Student: The target is a demethoxyubiquinone hydroxylase family protein from Paracoccaceae.

Target sequence: MPASDHIKIARIVRVNHAGEFSAIRIYAAQILVSSIFWKPVAAELQDLRSHEVTHCDLFRSAMPDRQSRPCRTMSLWGRGGWLLDLLTALLGPKAIWTCTEIVEDRVHHHLSAQLRYLAKRDEPLHDLIASIQAEEEGHLSLARQHVGKHSTFSRMLAAPITAAVEAVIWLSTWDGSARMNRDLSGAGA

Starting minibinder sequence: SRAMRFKAMALSLILEFMALPGNPTPEEVEEEIKRRGLSPEEAENYRRAAAAVAMTKEFEREDQ

Modelled complex:
Amino acid sequence: MPASDHIKIARIVRVNHAGEFSAIRIYAAQILVSSIFWKPVAAELQDLRSHEVTHCDLFRSAMPDRQSRPCRTMSLWGRGGWLLDLLTALLGPKAIWTCTEIVEDRVHHHLSAQLRYLAKRDEPLHDLIASIQAEEEGHLSLARQHVGKHSTFSRMLAAPITAAVEAVIWLSTWDGSARMNRDLSGAGA
Amino acid sequence: SRAMRFKAMALSLILEFMALPGNPTPEEVEEEIKRRGLSPEEAENYRRAAAAVAMTKEFEREDQ
């Protein structure tokens, strides 16, 4: 397998791990608020969070064999993003489920592109991501059920949340890809 | 409004409890409720915020 494919595969694992860690933090903020004001919502979100914890652990475990490691800026983004999601969750259950819908939809889009790339390149990782995507589709469907008809409020939230998700993905990829390129180049020289 | 005040109180309490190195005990929670002179509704809000933050800190330990 070419050296450039090893770099991309390591990047995929890092981005997915960062994405799952970010999802855990988003759910944590939403659960915190909903457990105070909307306990049934908190219970549903706890189930979703537990799946994301499992996914995060699976990607973390996939890192050593692919010479990958967690994104260093992940905890910083997690704290800042957590506070923003805390404030967003105080807007109510519709805002909570709208946030979940947008995040899961963007994640689904990115996982689909990864699956096309990983086919015949890293079948174990491809199969792992496919199984996670299938479970994430359940989360997306649940969120859409709760959101129902998209309001002006929901549409106004969509752009900044989408931008935040893409920014986290970009920064996680950028930081890790620069360092990994140097490490692999040194080995190849 | 009343709902907005409870949300503002909850936000303030969440930030306060997250800043603590540990969690208040149930006894400390009840003592502080009495010291602040909280109404029954405010006291319940206080208790829920304390419990919610304790659970959130547990999540953070699991994520380490």

All structures and outcomes here are computed predictions, with no binding measured.

What does T56->Y + F59->W do for the binder?

Tutor: The pair is predicted to be advantageous. Both positions lie in helix 3. T56 touches only the target's L32, whereas Y56 also reaches A28 and W82 and hydrogen bonds to R25 and W82. W59 keeps the phenylalanine's contacts with target I31 and R49, trading A28 for Q46. Large aromatics with a polar group plausibly suit this mix of hydrophobic and polar surface, though neither substitution can take the credit alone. This design becomes the parent.

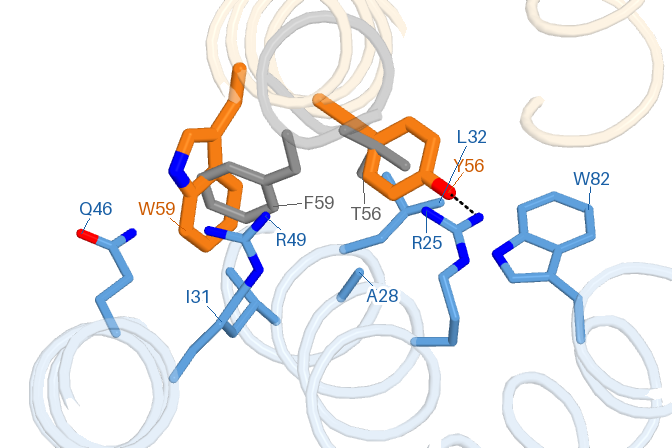
T56->Y + F59->W, with old side chains in gray, new ones in orange and target residues, including R25, L32, R49 and W82, in blue. Each close-up shows one of several predicted models, with close polar atoms joined by dashes; the discussion ignores those that don't recur across predictions.

Student: How does R48->H fare in the same helix?

Tutor: It is predicted to be damaging. R48 lies against target I36 and hydrogen bonds to its backbone. Histidine gives up both contacts for a hydrogen bond to target K39, and the salt bridge from binder E60 to target R25 also disappears. Arginine's reach seems worth having, even near the positive K39. The parent stays.

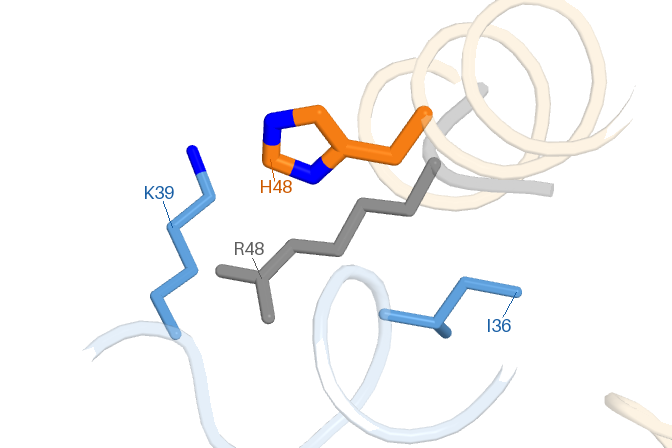
R48->H beside target I36 and K39.

Student: What about L11->W, in helix 1?

Tutor: The predicted effect is negative. Tryptophan keeps leucine's contact with target L90 and adds L86, but binder K7 stops packing against target W38 and L90, and E60 loses its salt bridge. The bulky ring may gain its contact at a neighbor's expense.

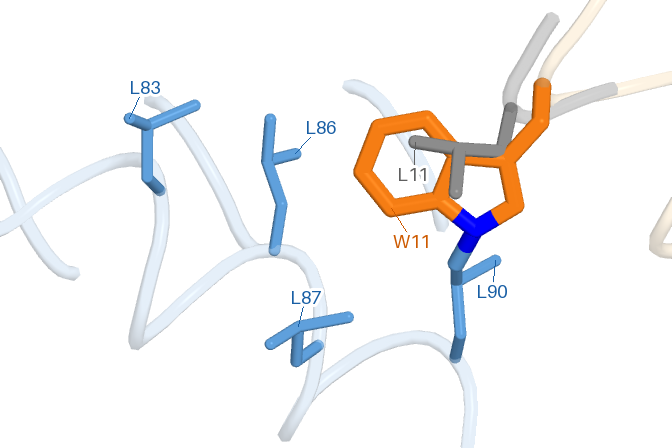
L11->W with target L83, L86, L87 and L90.

Student: And A52->D, in helix 3?

Tutor: That is predicted to destabilize the complex severely. In the parent, A52 rests against target I36. With aspartate, the binder cannot be placed reliably, so there are no new contacts to read. A likely cause is the cost of burying a charge against a hydrophobic surface.

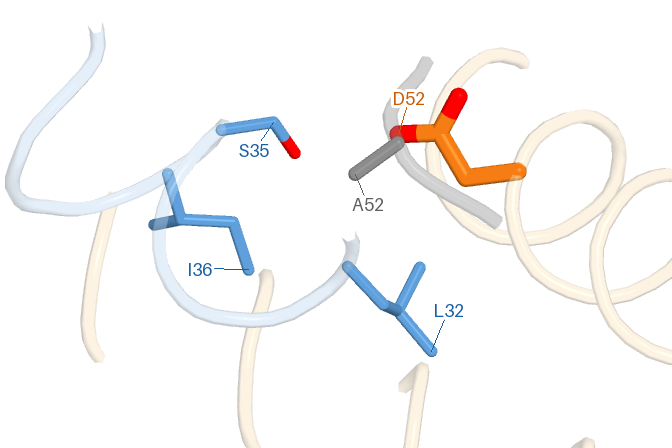
A52->D near target L32, S35 and I36.

Student: What happens with L15->E, in helix 1?

Tutor: It is predicted to be tolerated, with no real gain. L15 only grazes target W82 and L83, and glutamate makes no lasting contact. A charge at this edge can probably stay in water. The parent keeps its leucine.

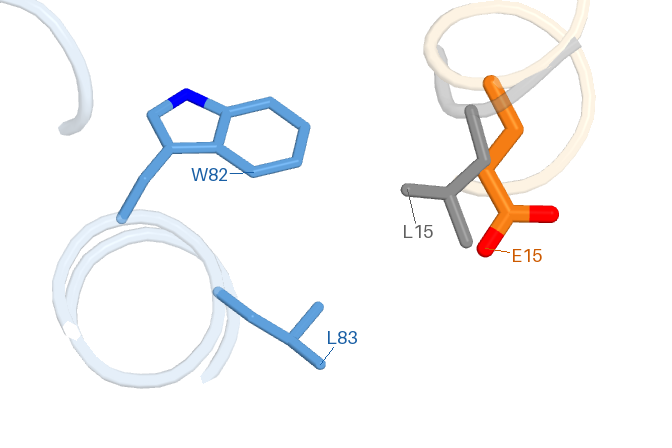
L15->E with target W82 and L83.

Student: What does L11->K do?

Tutor: This substitution is predicted to be damaging. Lysine still touches target L90, adds F37 and hydrogen bonds to the L90 backbone. Meanwhile binder K7 loses its own bond to that backbone, along with its packing on target W38 and L90. The two lysines may be competing for one site.

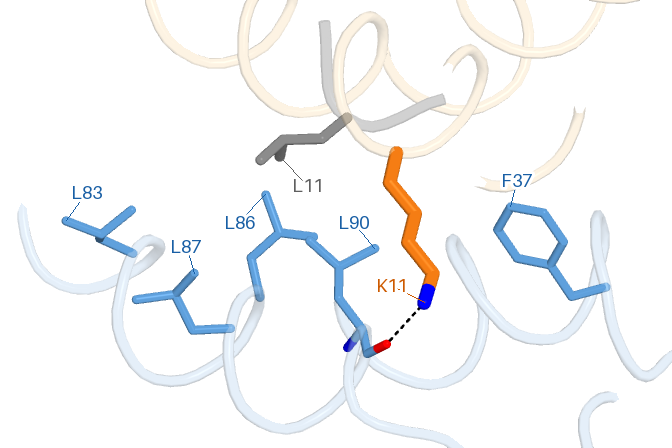
L11->K with target F37, L86, L87 and L90.

Student: Suppose the design carries K7->N + L11->V?

Tutor: The predicted effect is strongly negative. In the parent, K7 lies against target F37, W38 and L90 and bonds to the L90 backbone. Asparagine merely brushes F37, and valine hardly reaches L90, where leucine packs. Shortening both side chains appears to loosen this part of helix 1, but their shares of the loss cannot be separated.

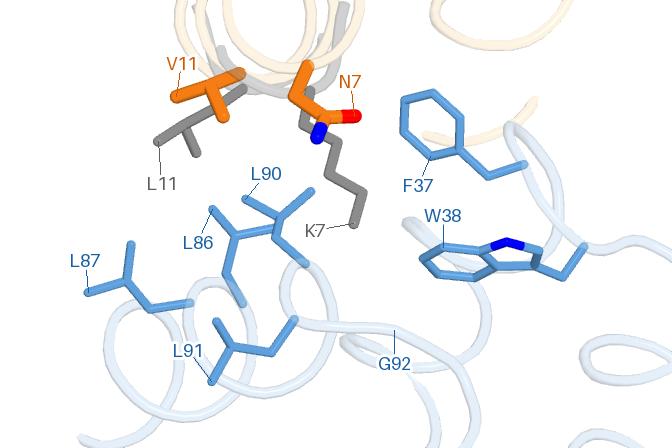
K7->N + L11->V with target residues including F37, W38 and L90.

Student: How about N45->V, in helix 3?

Tutor: It is predicted to stabilize the complex. Asparagine skims target I36 and F37, and valine skims only I36. Nearby, binder R48 gains packing on target K39, and binder A52 shifts from target I36 to L32. These small changes do not clearly explain the gain, although a nonpolar residue may sit better at the rim of a hydrophobic patch. V45 joins Y56 and W59 in the new parent.

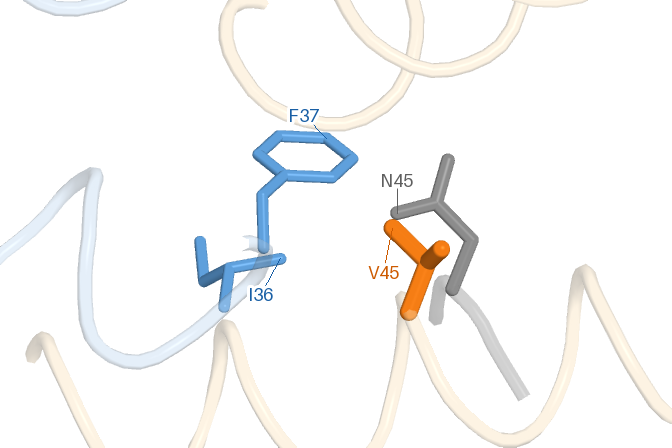
N45->V near target I36 and F37.

Student: What comes of K7->R + R48->M?

Tutor: Together they are predicted to be very damaging. R7 keeps lysine's contacts and adds a hydrogen bond to the backbone of target L91. M48 still touches target I36, but loses the bond to its backbone and the packing on target K39. Methionine's side chain cannot donate that hydrogen bond, which makes it a suspect, though this design alone cannot settle the matter.

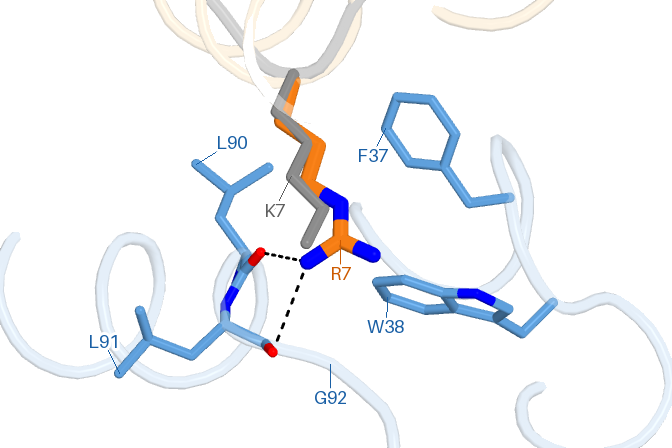
K7->R, from K7->R + R48->M, with target F37, W38, L90 and L91.

Student: And A10->R, in helix 1?

Tutor: It is predicted to destabilize the complex greatly. Like alanine, arginine touches target I36 and F37, and it adds a hydrogen bond to the I36 backbone. However, binder K7 loses its packing on target W38 and L90 and its backbone bond. A small residue at position 10 probably lets the helix sit close enough for K7 to engage.

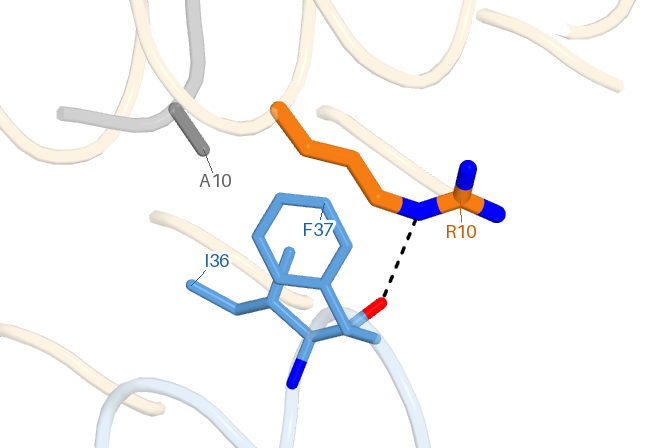
A10->R with target I36 and F37.

Student: What does K7->R do by itself?

Tutor: Alone it is predicted to be tolerated. The contacts with target F37, W38 and L90 persist, and the extra bond to the L91 backbone brings no clear benefit, so K7 stays. Either long, positive side chain seems to serve. This also points to R48->M as the source of the loss in the earlier pair, at least alongside R7.

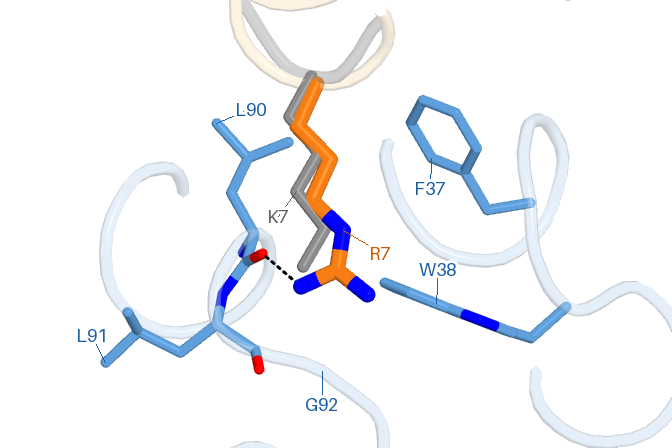
K7->R with target F37, W38, L90, L91 and G92.

Student: What about its neighbor, F6->L?

Tutor: The predicted effect is neutral. Both side chains make only glancing contact with target F37, so the ring apparently adds little to the interface. The parent is unchanged.

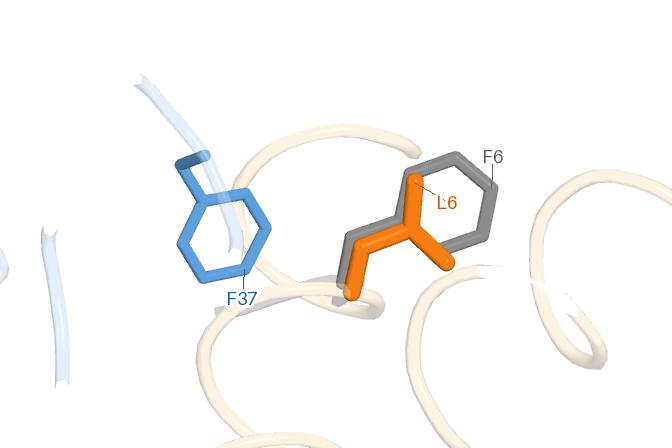
F6->L beside target F37.

Student: How does L11->H + A52->I turn out?

Tutor: That design has a strongly negative predicted effect. In the parent, L11 touches target L90 and A52 touches target L32, but with both replaced no dependable bound arrangement emerges. Histidine may be too polar for the target's leucines, or isoleucine too bulky for alanine's space. Either or both could be responsible.

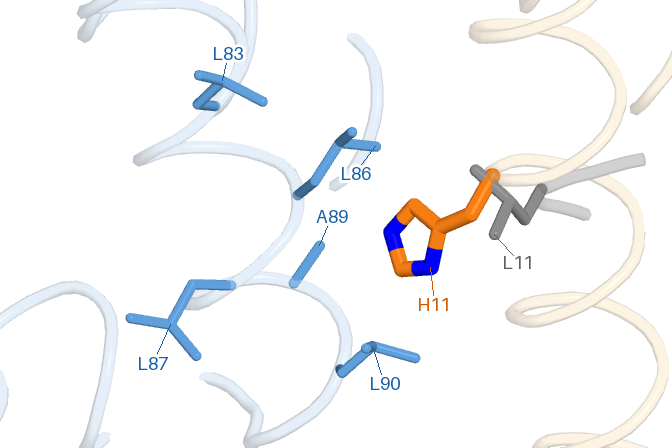
L11->H, from L11->H + A52->I, with target residues including L86, L87 and L90.

Student: And E58->A, in helix 3?

Tutor: It is predicted to be tolerated, leaving the design about level with the parent. Neither glutamate nor alanine holds a contact with the target, which fits the lack of change. It is not carried forward.

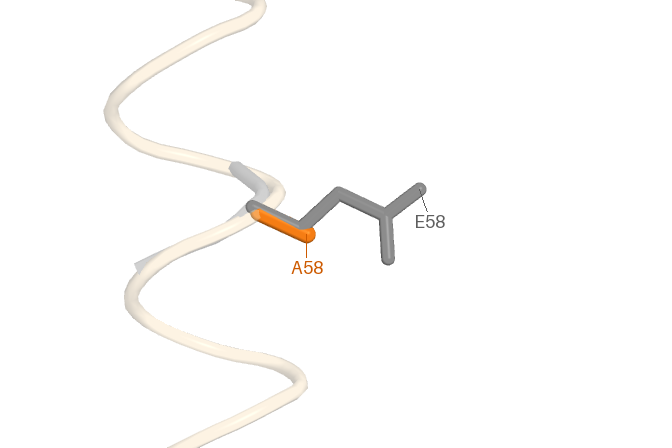
E58->A, with no target residue close enough to be drawn.

Student: What is the effect of L11->I?

Tutor: It is predicted to be highly damaging. Isoleucine keeps the contact with target L90 and adds L86, so the contacts do not explain the loss. It is as hydrophobic as leucine but branches closer to the backbone. Since tryptophan and lysine also fare worse here, leucine's particular shape may be what matters.

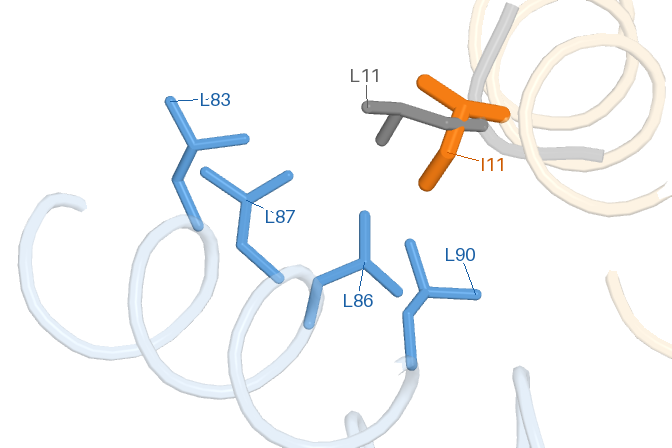
L11->I with target L83, L86, L87 and L90.

Student: What about A51->P, in helix 3?

Tutor: The predicted effect is positive. Neither residue makes a steady contact with the target, and the changes appear elsewhere. Binder V53 gains target L32 and binder Y56 gains target A29, while binder I14 and Y56 both lose target W82. Proline often bends or disrupts a helix, so it might reseat helix 3 here, but that is only an inference. P51 is kept.

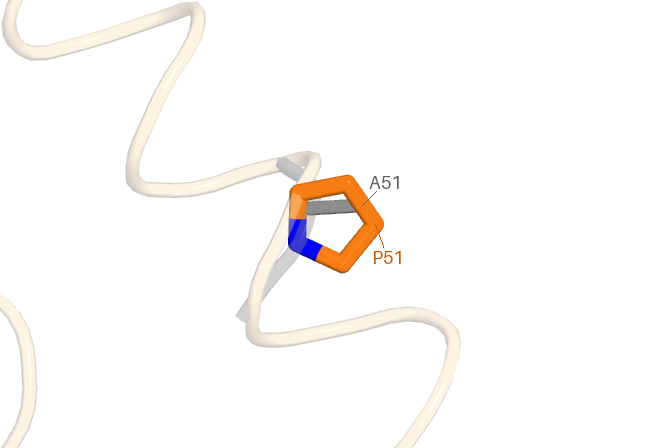
A51->P, with no target residue near enough to appear.

Student: Which design is best overall?

Tutor: The one carrying N45->V + A51->P + T56->Y + F59->W. Relative to the start, its predicted effect is strongly positive, and its interface is modelled with confidence.

Final sequence: SRAMRFKAMALSLILEFMALPGNPTPEEVEEEIKRRGLSPEEAEVYRRAAPAVAMYKEWEREDQ

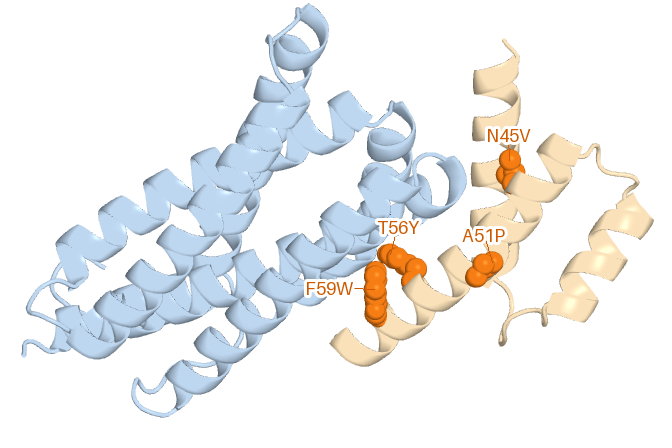
The whole final complex, with the target in pale blue, the binder in pale orange and side chains that differ from the start as orange spheres.

Student: So what does this target want from a binder?

Tutor: The predictions favor a close fit over the target's hydrophobic L32, I36, F37 and L90, with hydrogen bonds at the margins. On binder helix 1, that means a long, positive lysine or arginine at 7 to reach the target's L90 backbone, a small alanine at 10 and leucine specifically at 11. Binder I14 and M18 add hydrophobic contacts, though neither is varied here.

On helix 3, they favor arginine at 48, bonding to the target's I36 backbone, and alanine at 52. Tyrosine at 56 and tryptophan at 59, taken as a pair, cover target R25, A28, A29, I31, L32 and R49, while binder D63 forms salt bridges with both of those arginines. Valine at 45 and proline at 51 help with little or no direct contact, and the peripheral positions 6, 15 and 58 accept the substitutions tried.

The predictions argue against a negative charge at 52, a large charged residue at 10, histidine or methionine at 48, and replacing L11, even with its isomer. They also warn against gaining a contact at the cost of the hold that binder K7 has on the target.